Side-chain swaps in an antibody Fv modelled against an RNA polymerase alpha C-terminal domain protein

The target was an RNA polymerase alpha subunit C-terminal domain-containing protein from Streptosporangiaceae.

Target sequence (residues cited without a chain prefix): MSTLIRESAAVLVAQSGLPDDHPIKALPGLTWHATKPLEKANPPIIMVEDLAARTDDELLQIPQFGQRRLDMVKSALLAALTEIAEKREQEHT

Starting Fv (heavy chain, HC, and light chain, LC, each numbered sequentially): VH: EVQLLESGGGLVQPGGSLRLSCAASGFSLSVGIMMWVRQAPGKGLEWVSSIHLLVDLTFYADTVKGRFTISRDNSKNTLYLQMNSLRAEDTAVYYCARIKPSLSGSALYWGQGTLVTVSS VL: QSALTQPASVSGSPGQSITISCTGTSSNDLDEGYVSWYQQHPGKAPKLMIYDVNKRPSGVSNRFSGSKSGNTASLTISGLQAEDEADYYCSSFAGVFNRVFGTGTKVTVL

Co-folded model of the target and the binder:
């Protein structure tokens, strides 16, 4: 629980290379528990561009969406970034 | 084919240091997610450390934080675990493993392990 | 780090089904994460059998299946065979990139 990802969710979305309309719930390793509070936000946070429109502090104000769930979303963004990078490495070898 | 080969294990006295190596082939350590997992004789698996290689983000179990350092050398395609201030309870077989994001963060590839014995 | 709780041993006869449980802790609640299962024969590295709660990697028999209900995950081995005799570990994300393993279960084929 003491793990810290210093980059904001917005930075990680930008680094991921995902299309703006990539659904958040399609990110690797996310369960509905992390995504449901985002879907209930006003306005709803559904696509990765919706994450990128918010600061981490703003995301943490969402009911039922604390640091643990933010860390899960960030981890999923990093995993997506890794998948894209690994596929690109395979194509060059 | 992906292969991971650990080395550098051995006998060391308490308080001593040891550096483990994990040579990777069949993929590049410039990207990806790797971890070290240990297993004390007759005991279960224990996560030790992870690294996200693209952004250089490192993670440690509380039992090793401050004593162990995970790193890599891309020119040698090798992952390292620097272990300092070793204790008897660090005695274990140490495995390196590659985490696959497409498998929800599960480790598909494992090395054979290298034994570290910390004894007076 | 807190280990996920598994029974120490489970046994079954060839051809039968067995189920191994894996229960989370307050700091490693399985309801909010994904679960994977590893098989380990003596002297060998762990092998991934199940990821994402209930998915099998290529090359893993469909005799192995997984499920999760609340804070408890289960691995079921149907059509039990002698080569299934091994240690089995569940694992989960305990936060970001942190991993936790279960205490391990020895499966004995009678």

All structures and outcomes were computed, and none was measured in the laboratory.

1. The first variant combined HC Gly32Arg in CDR-H1 with HC Pro101Tyr in CDR-H3. In the starting design, the initial reference, the glycine grazed Thr82 and Glu86, and the proline lay against Ala79, Thr82 and Glu83. Predicted affinity was far lower. No reliable binding arrangement emerged, possibly because one or both larger side chains could not fit against this target helix.

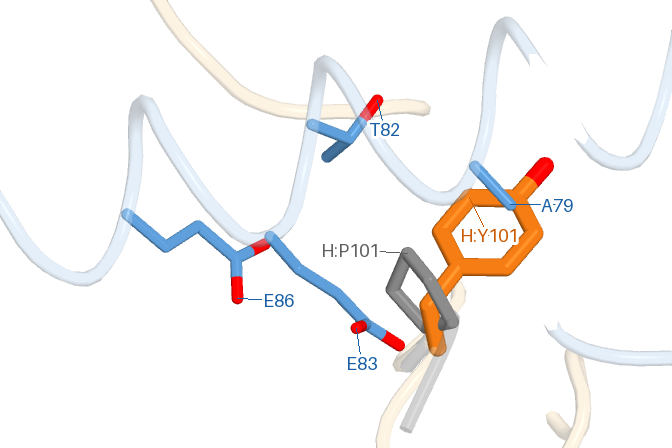
HC Pro101Tyr beside Ala79, Thr82, Glu83 and Glu86, with the old side chain gray, the new one orange and target residues blue. Dashes in these pictures mark polar contacts in a single prediction; the description keeps to bonds found in a majority of the models.

2. HC Leu57Phe changed a CDR-H2 contact with Ile5, while LC Glu32Arg replaced a CDR-L1 residue that touched His33 and formed a salt bridge with Arg69. The pair brought a large predicted loss, and the complex could not be modelled with confidence. Placing a positive charge beside Arg69 was a plausible cause, although the phenylalanine may have contributed.

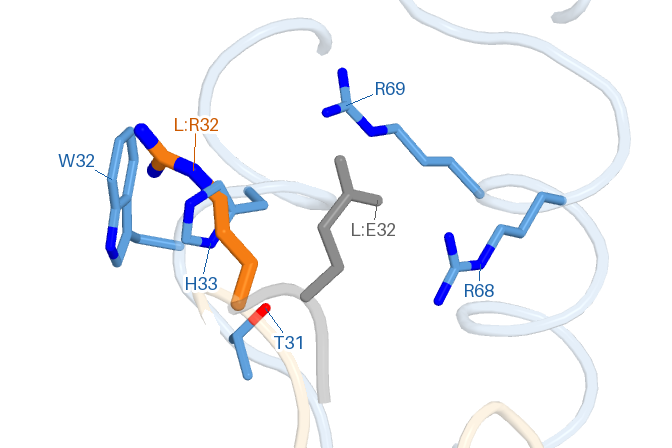
LC Glu32Arg, superimposed on the reference pose, near Thr31, Trp32, His33, Arg68 and Arg69.

3. HC Leu54Ile altered a CDR-H2 residue resting on Leu81. This single swap was predicted to boost binding and gave the new reference. Isoleucine kept the contact; elsewhere, LC Val96 gained a backbone hydrogen bond to Ser75 and HC Ser102 lost one to Glu83. Branching closer to the backbone may have reseated the Fv, but the local contacts did not explain the gain.

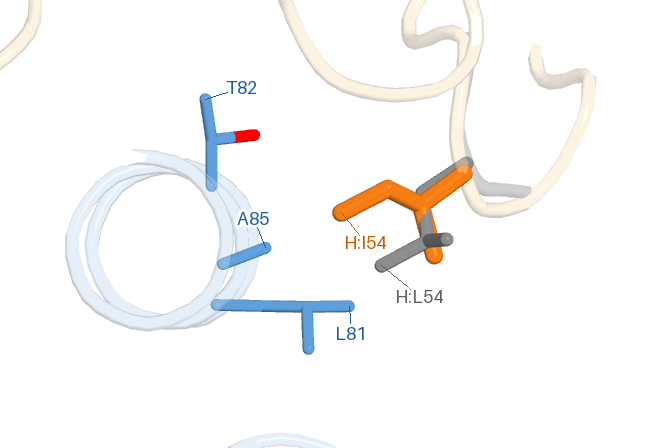
HC Leu54Ile with Leu81, Thr82 and Ala85.

4. HC Ser102Asn and LC Gly33Asn replaced residues that only brushed Glu83 and Thr31, respectively. Predicted affinity was essentially unchanged, so the reference stood. HC Asn102 remained peripheral, while LC Asn33 hydrogen-bonded to Arg68. Such an exposed bond may offer little over bonding to water.

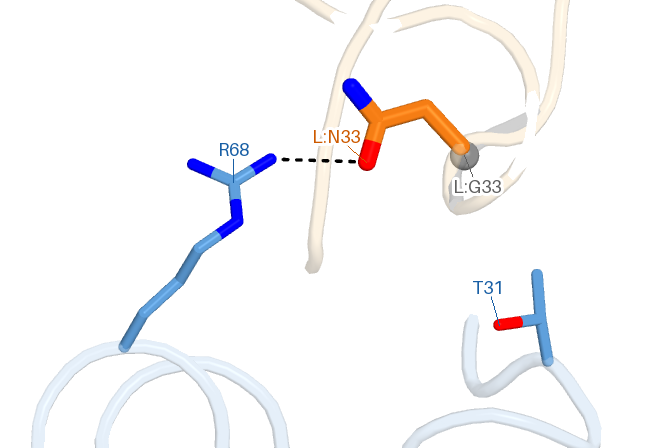
LC Gly33Asn with Thr31 and Arg68.

5. HC Ser28Asn lengthened a CDR-H1 residue just within reach of Glu89, and LC Tyr34Phe removed the hydroxyl from a ring lying on Gly29 and Thr31. A predicted gain followed, and both swaps entered the reference. The asparagine lay against Glu89 and hydrogen-bonded to it, while the phenylalanine added Leu30 to the ring's contacts. Better polar reach or closer packing could have been responsible.

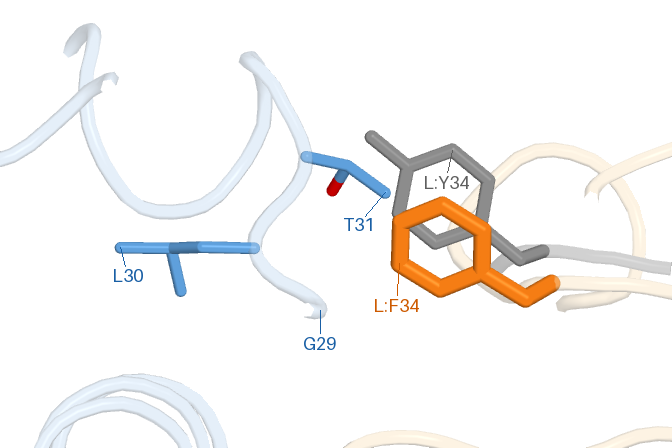
LC Tyr34Phe against Gly29, Leu30 and Thr31.

6. HC Phe59Ser shrank a side chain that sat on Thr3, and HC Ser102Pro replaced the serine at the edge of Glu83. Together they were predicted to diminish binding sharply. Ser59 of the HC still met Thr3 and the proline contacted Glu83, but the salt bridge from HC Lys100 to Glu86 disappeared, as did the contact of LC Phe97 with Ser75. Proline may have distorted CDR-H3, or the missing ring may have loosened the fit.

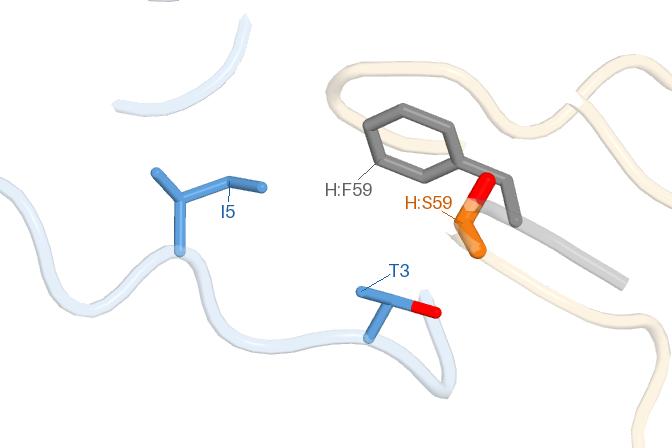
HC Phe59Ser with Thr3 and Ile5.

7. LC Glu32Asp shortened the acid that now touched His33 and bridged Arg68 and Arg69, while LC Phe34Tyr restored the hydroxyl over Gly29, Leu30 and Thr31. Predicted binding held steady, and neither swap was kept. Aspartate retained both salt bridges and exchanged His33 for Met72, and tyrosine covered the same loop. Preserving charge and ring apparently sufficed here.

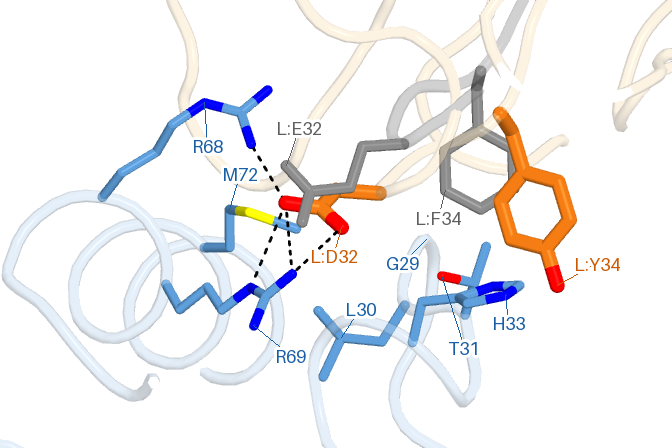
LC Glu32Asp and LC Phe34Tyr among Gly29, Leu30, Thr31, His33, Arg68, Arg69 and Met72.

8. HC Val55Tyr enlarged a CDR-H2 contact with Leu78, and HC Arg98Tyr replaced a CDR-H3 salt-bridge partner of Glu86. The predicted loss was large, with no dependable model of the complex. Tyrosine cannot supply arginine's charge, and a rigid ring may also have crowded Leu78.

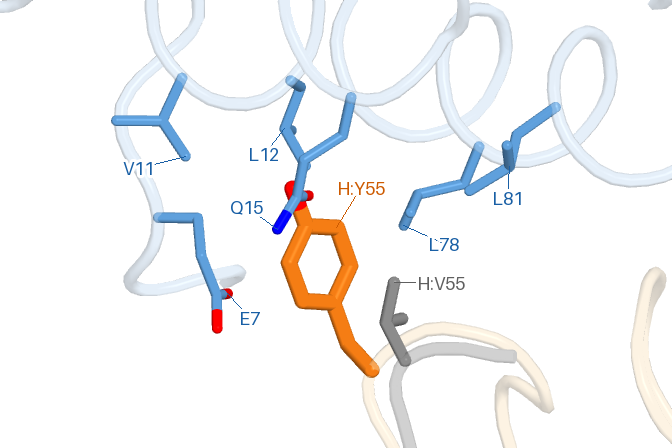
HC Val55Tyr, superimposed on the reference pose, near Glu7, Val11, Leu12, Gln15, Leu78 and Leu81.

9. HC Val55Leu changed the same Leu78 contact, alongside LC Gly95Asn in CDR-L3, where glycine skimmed Gly29 and Ser75. Predicted affinity was higher, and this variant became the reference. Leucine reached Gln15 and Leu81 as well as Leu78, the asparagine hydrogen-bonded to Thr3, and HC Leu57 moved from Ile5 to Leu78. Fuller coverage of the hydrophobic patch and the new bond were both plausible contributors.

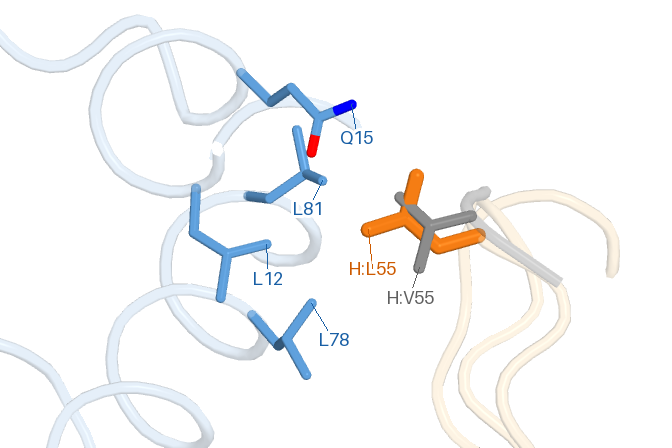
HC Val55Leu with Leu12, Gln15, Leu78 and Leu81.

10. HC Asn28Trp replaced the hydrogen-bond partner of Glu89. It was paired with HC His52Trp in CDR-H2, where histidine touched Leu78 and Leu81 and hydrogen-bonded to Thr82 and the Leu78 backbone. Predicted affinity fell steeply. The tryptophans lay on Glu89 and on Leu78 and Ala79, respectively, but all three hydrogen bonds were gone and the Fv had shifted. Added bulk seemed a poor substitute for well-placed polar atoms.

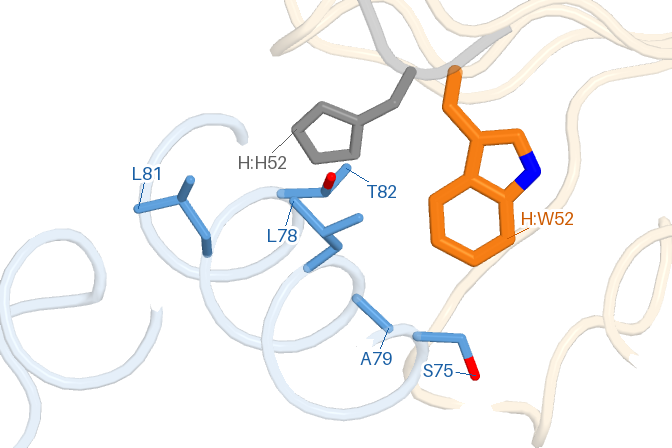
HC His52Trp with Ser75, Leu78, Ala79, Leu81 and Thr82.

11. HC Gly32Ser added a small side chain at the fringe of Thr82 and Glu86, and LC Asp31Asn neutralized a CDR-L1 residue then in slight contact with His33. The combination was predicted to boost binding and was adopted as the reference. The serine still made little contact, but backbone hydrogen bonds formed between LC Asn31 and His33 and between LC Glu32 and Thr31. CDR-L1 may have settled more closely, although neither swap was tested alone.

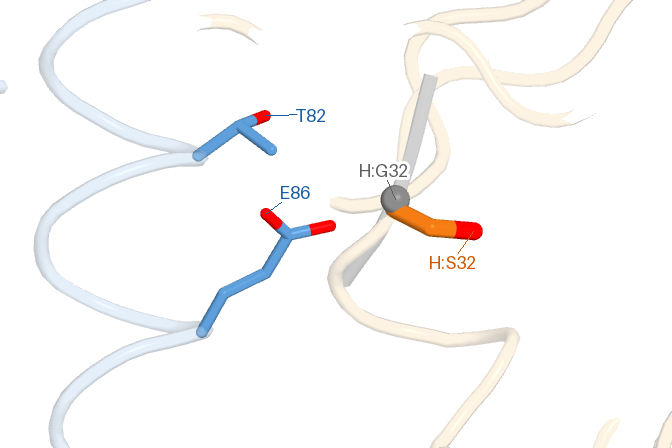
HC Gly32Ser near Thr82 and Glu86.

12. HC Val31His replaced a CDR-H1 valine lying on Ala85 and Glu86, while LC Arg99Val changed a CDR-L3 residue that grazed Met1. A large predicted loss resulted. Histidine retained only Ala85, the new valine had no persistent target contact, and the bond from LC Asn31 to His33 was lost. Histidine may have fitted the helix poorly, or the arginine may have supported its own loop.

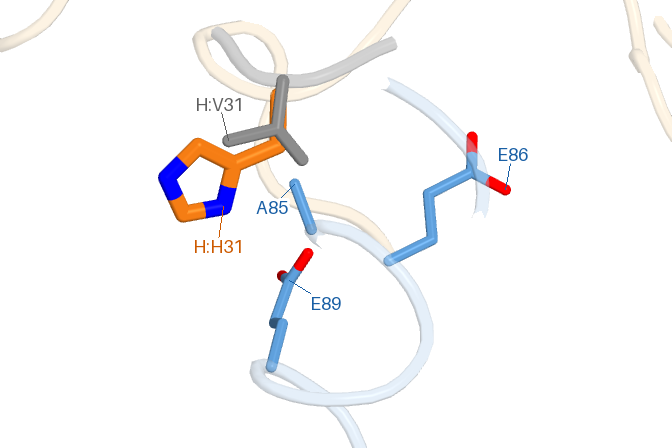
HC Val31His with Ala85, Glu86 and Glu89.

13. HC Ser32Asp introduced an acid at the margin of Thr82 and Glu86. LC Glu32Asp accompanied it, shortening a residue that contacted Thr31, His33 and Arg69. Predicted affinity was lower. HC Asp32 sat close to the like-charged Glu86, and LC Asp32 traded the earlier contacts for a salt bridge with Arg68. Since the LC swap had appeared tolerated in variant 7, repulsion from Glu86 was the likelier cause.

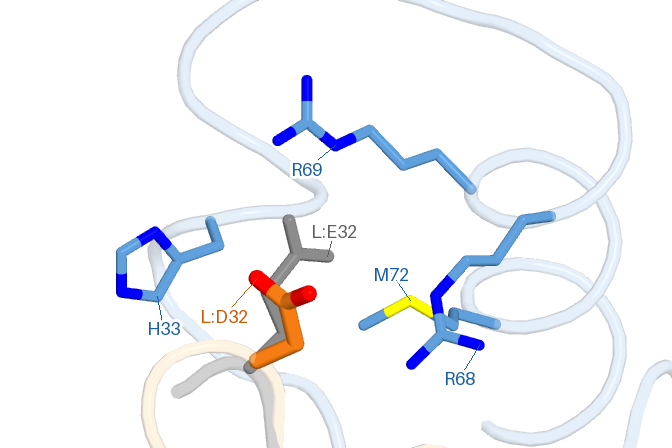
LC Glu32Asp with His33, Arg68, Arg69 and Met72.

14. LC Ala94Tyr enlarged a CDR-L3 residue touching Met72. Neither a gain nor a loss was predicted, and the reference was retained. Tyrosine contacted Met72 and Arg68, hydrogen-bonding to the latter, and LC Asp29 gained a salt bridge with Arg68. As in variant 4, extra bonds to this arginine seemed to bring little benefit.

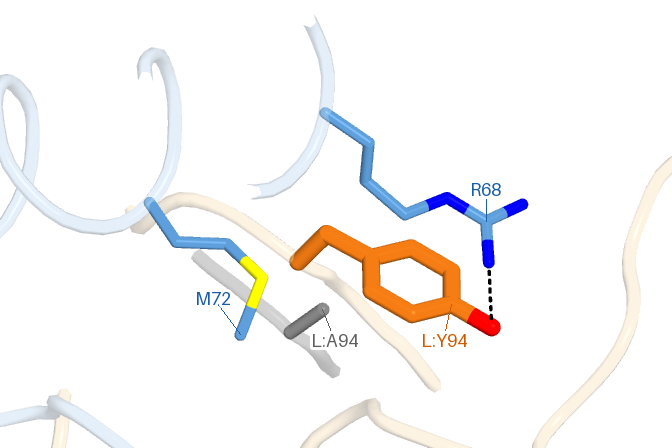
LC Ala94Tyr with Arg68 and Met72.

15. HC His52Tyr replaced the histidine anchored at Leu78, Leu81 and Thr82, and LC Asn95Phe replaced the asparagine that bonded to Thr3 and touched Ser75. The swaps were predicted to diminish binding greatly. Tyrosine touched Leu78 but bonded instead to the Ser75 backbone, while phenylalanine lay among Leu4, Arg68, Asp71 and Met72. HC Leu55 also lost Gln15 and Leu81, suggesting, as in variant 10, that a larger ring at HC position 52 displaced CDR-H2.

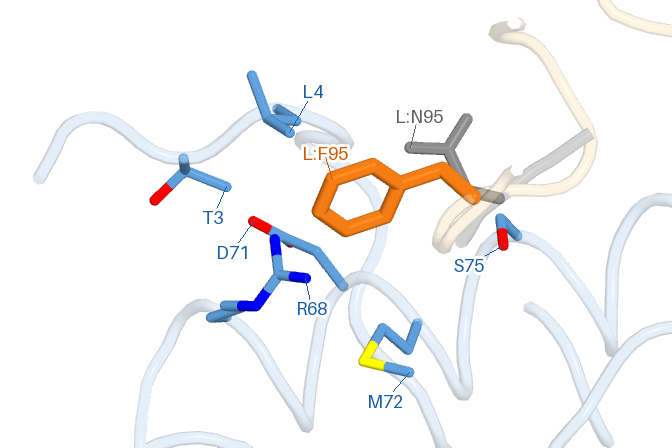
LC Asn95Phe with Thr3, Leu4, Arg68, Asp71, Met72 and Ser75.

16. HC Val31Gly removed the side chain covering Ala85 and Glu86, and LC Arg99Lys kept a positive charge at the edge of Met1. The outcome was a predicted loss. Glycine scarcely met the helix, lysine made no lasting target contact, and LC Asn95 lost its bond to Thr3. Reduced packing was a plausible reason, though the lysine's role remained unresolved.

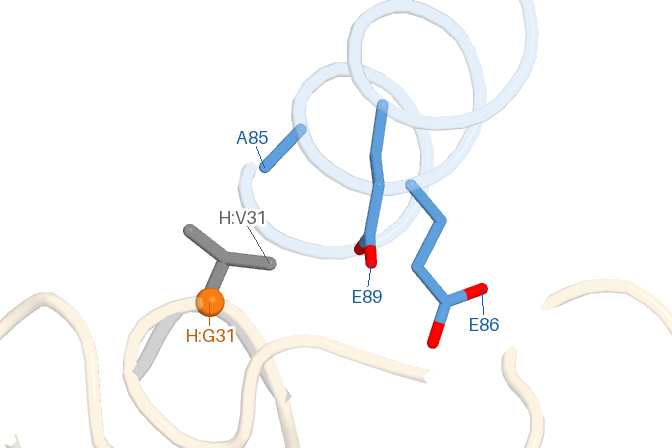
HC Val31Gly with Ala85, Glu86 and Glu89.

17. LC Phe97Tyr added a hydroxyl to the CDR-L3 ring resting on Ser75 and Leu78, while LC Arg99Leu replaced the arginine near Met1. Predicted affinity dropped. Tyrosine left Leu78 and only brushed Ser75, and leucine did not steadily engage the target. The hydroxyl may have been unsuited to this largely nonpolar site, but every variant lacking LC Arg99 had also carried a predicted loss.

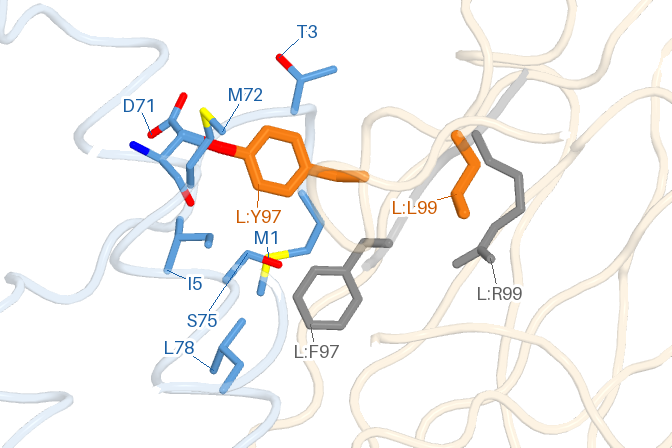
LC Phe97Tyr and LC Arg99Leu with Met1, Thr3, Ile5, Asp71, Met72, Ser75 and Leu78.

18. LC Phe34Leu replaced the ring spanning Gly29, Leu30 and Thr31. Predicted affinity stayed about level, and the swap was not carried forward. Leucine kept Gly29 and Thr31 but missed Leu30, implying that an aromatic ring was not essential.

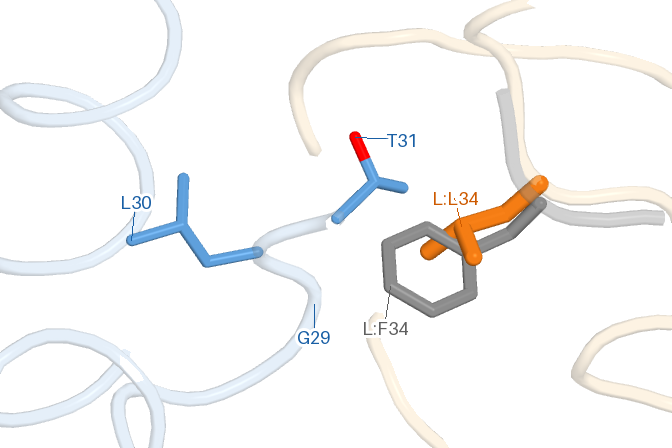
LC Phe34Leu against Gly29, Leu30 and Thr31.

The best design was therefore variant 11, with a confidently modelled interface and a predicted affinity far higher than at the start. It carried HC Ser28Asn, Gly32Ser, Leu54Ile and Val55Leu, together with LC Asp31Asn, Tyr34Phe and Gly95Asn.

Final Fv: VH: EVQLLESGGGLVQPGGSLRLSCAASGFNLSVSIMMWVRQAPGKGLEWVSSIHLILDLTFYADTVKGRFTISRDNSKNTLYLQMNSLRAEDTAVYYCARIKPSLSGSALYWGQGTLVTVSS VL: QSALTQPASVSGSPGQSITISCTGTSSNDLNEGFVSWYQQHPGKAPKLMIYDVNKRPSGVSNRFSGSKSGNTASLTISGLQAEDEADYYCSSFANVFNRVFGTGTKVTVL

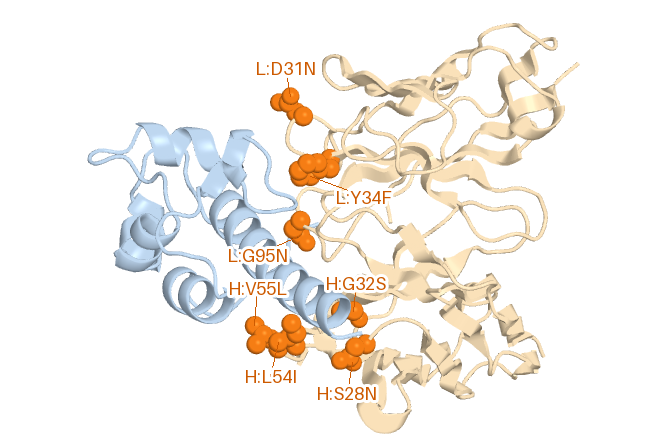
The final complex, with the target pale blue, the binder pale orange and side chains that differ from the start as orange spheres.

Although most swaps were paired, leaving individual effects uncertain, the predictions favored a close fit along the target helix from Ser75 to Glu89. HC His52 anchored this fit by bonding to Thr82 and the Leu78 backbone, with aliphatic HC Ile54, Leu55 and Leu57 and the ring of LC Phe97 covering the Leu78 and Leu81 patch. Compact HC Val31 and Pro101 suited the helix surface, as did a small, neutral residue at HC position 32. Glu86 was matched by the positive HC Arg98 and Lys100, and Glu89 by the amide of HC Asn28.

On the light chain, the predictions favored an acid at position 32 facing Arg69, asparagines at 31 and 95 bonding to His33 and Thr3, and phenylalanine, tyrosine or leucine at 34. They also favored retaining LC Arg99 and HC Phe59, while further bonds to Arg68 offered no evident gain. The changes to avoid, on these predictions, were like charges beside Glu86 or Arg69, proline at HC position 102, and bulky rings at HC positions 52, 55, 98 and 101.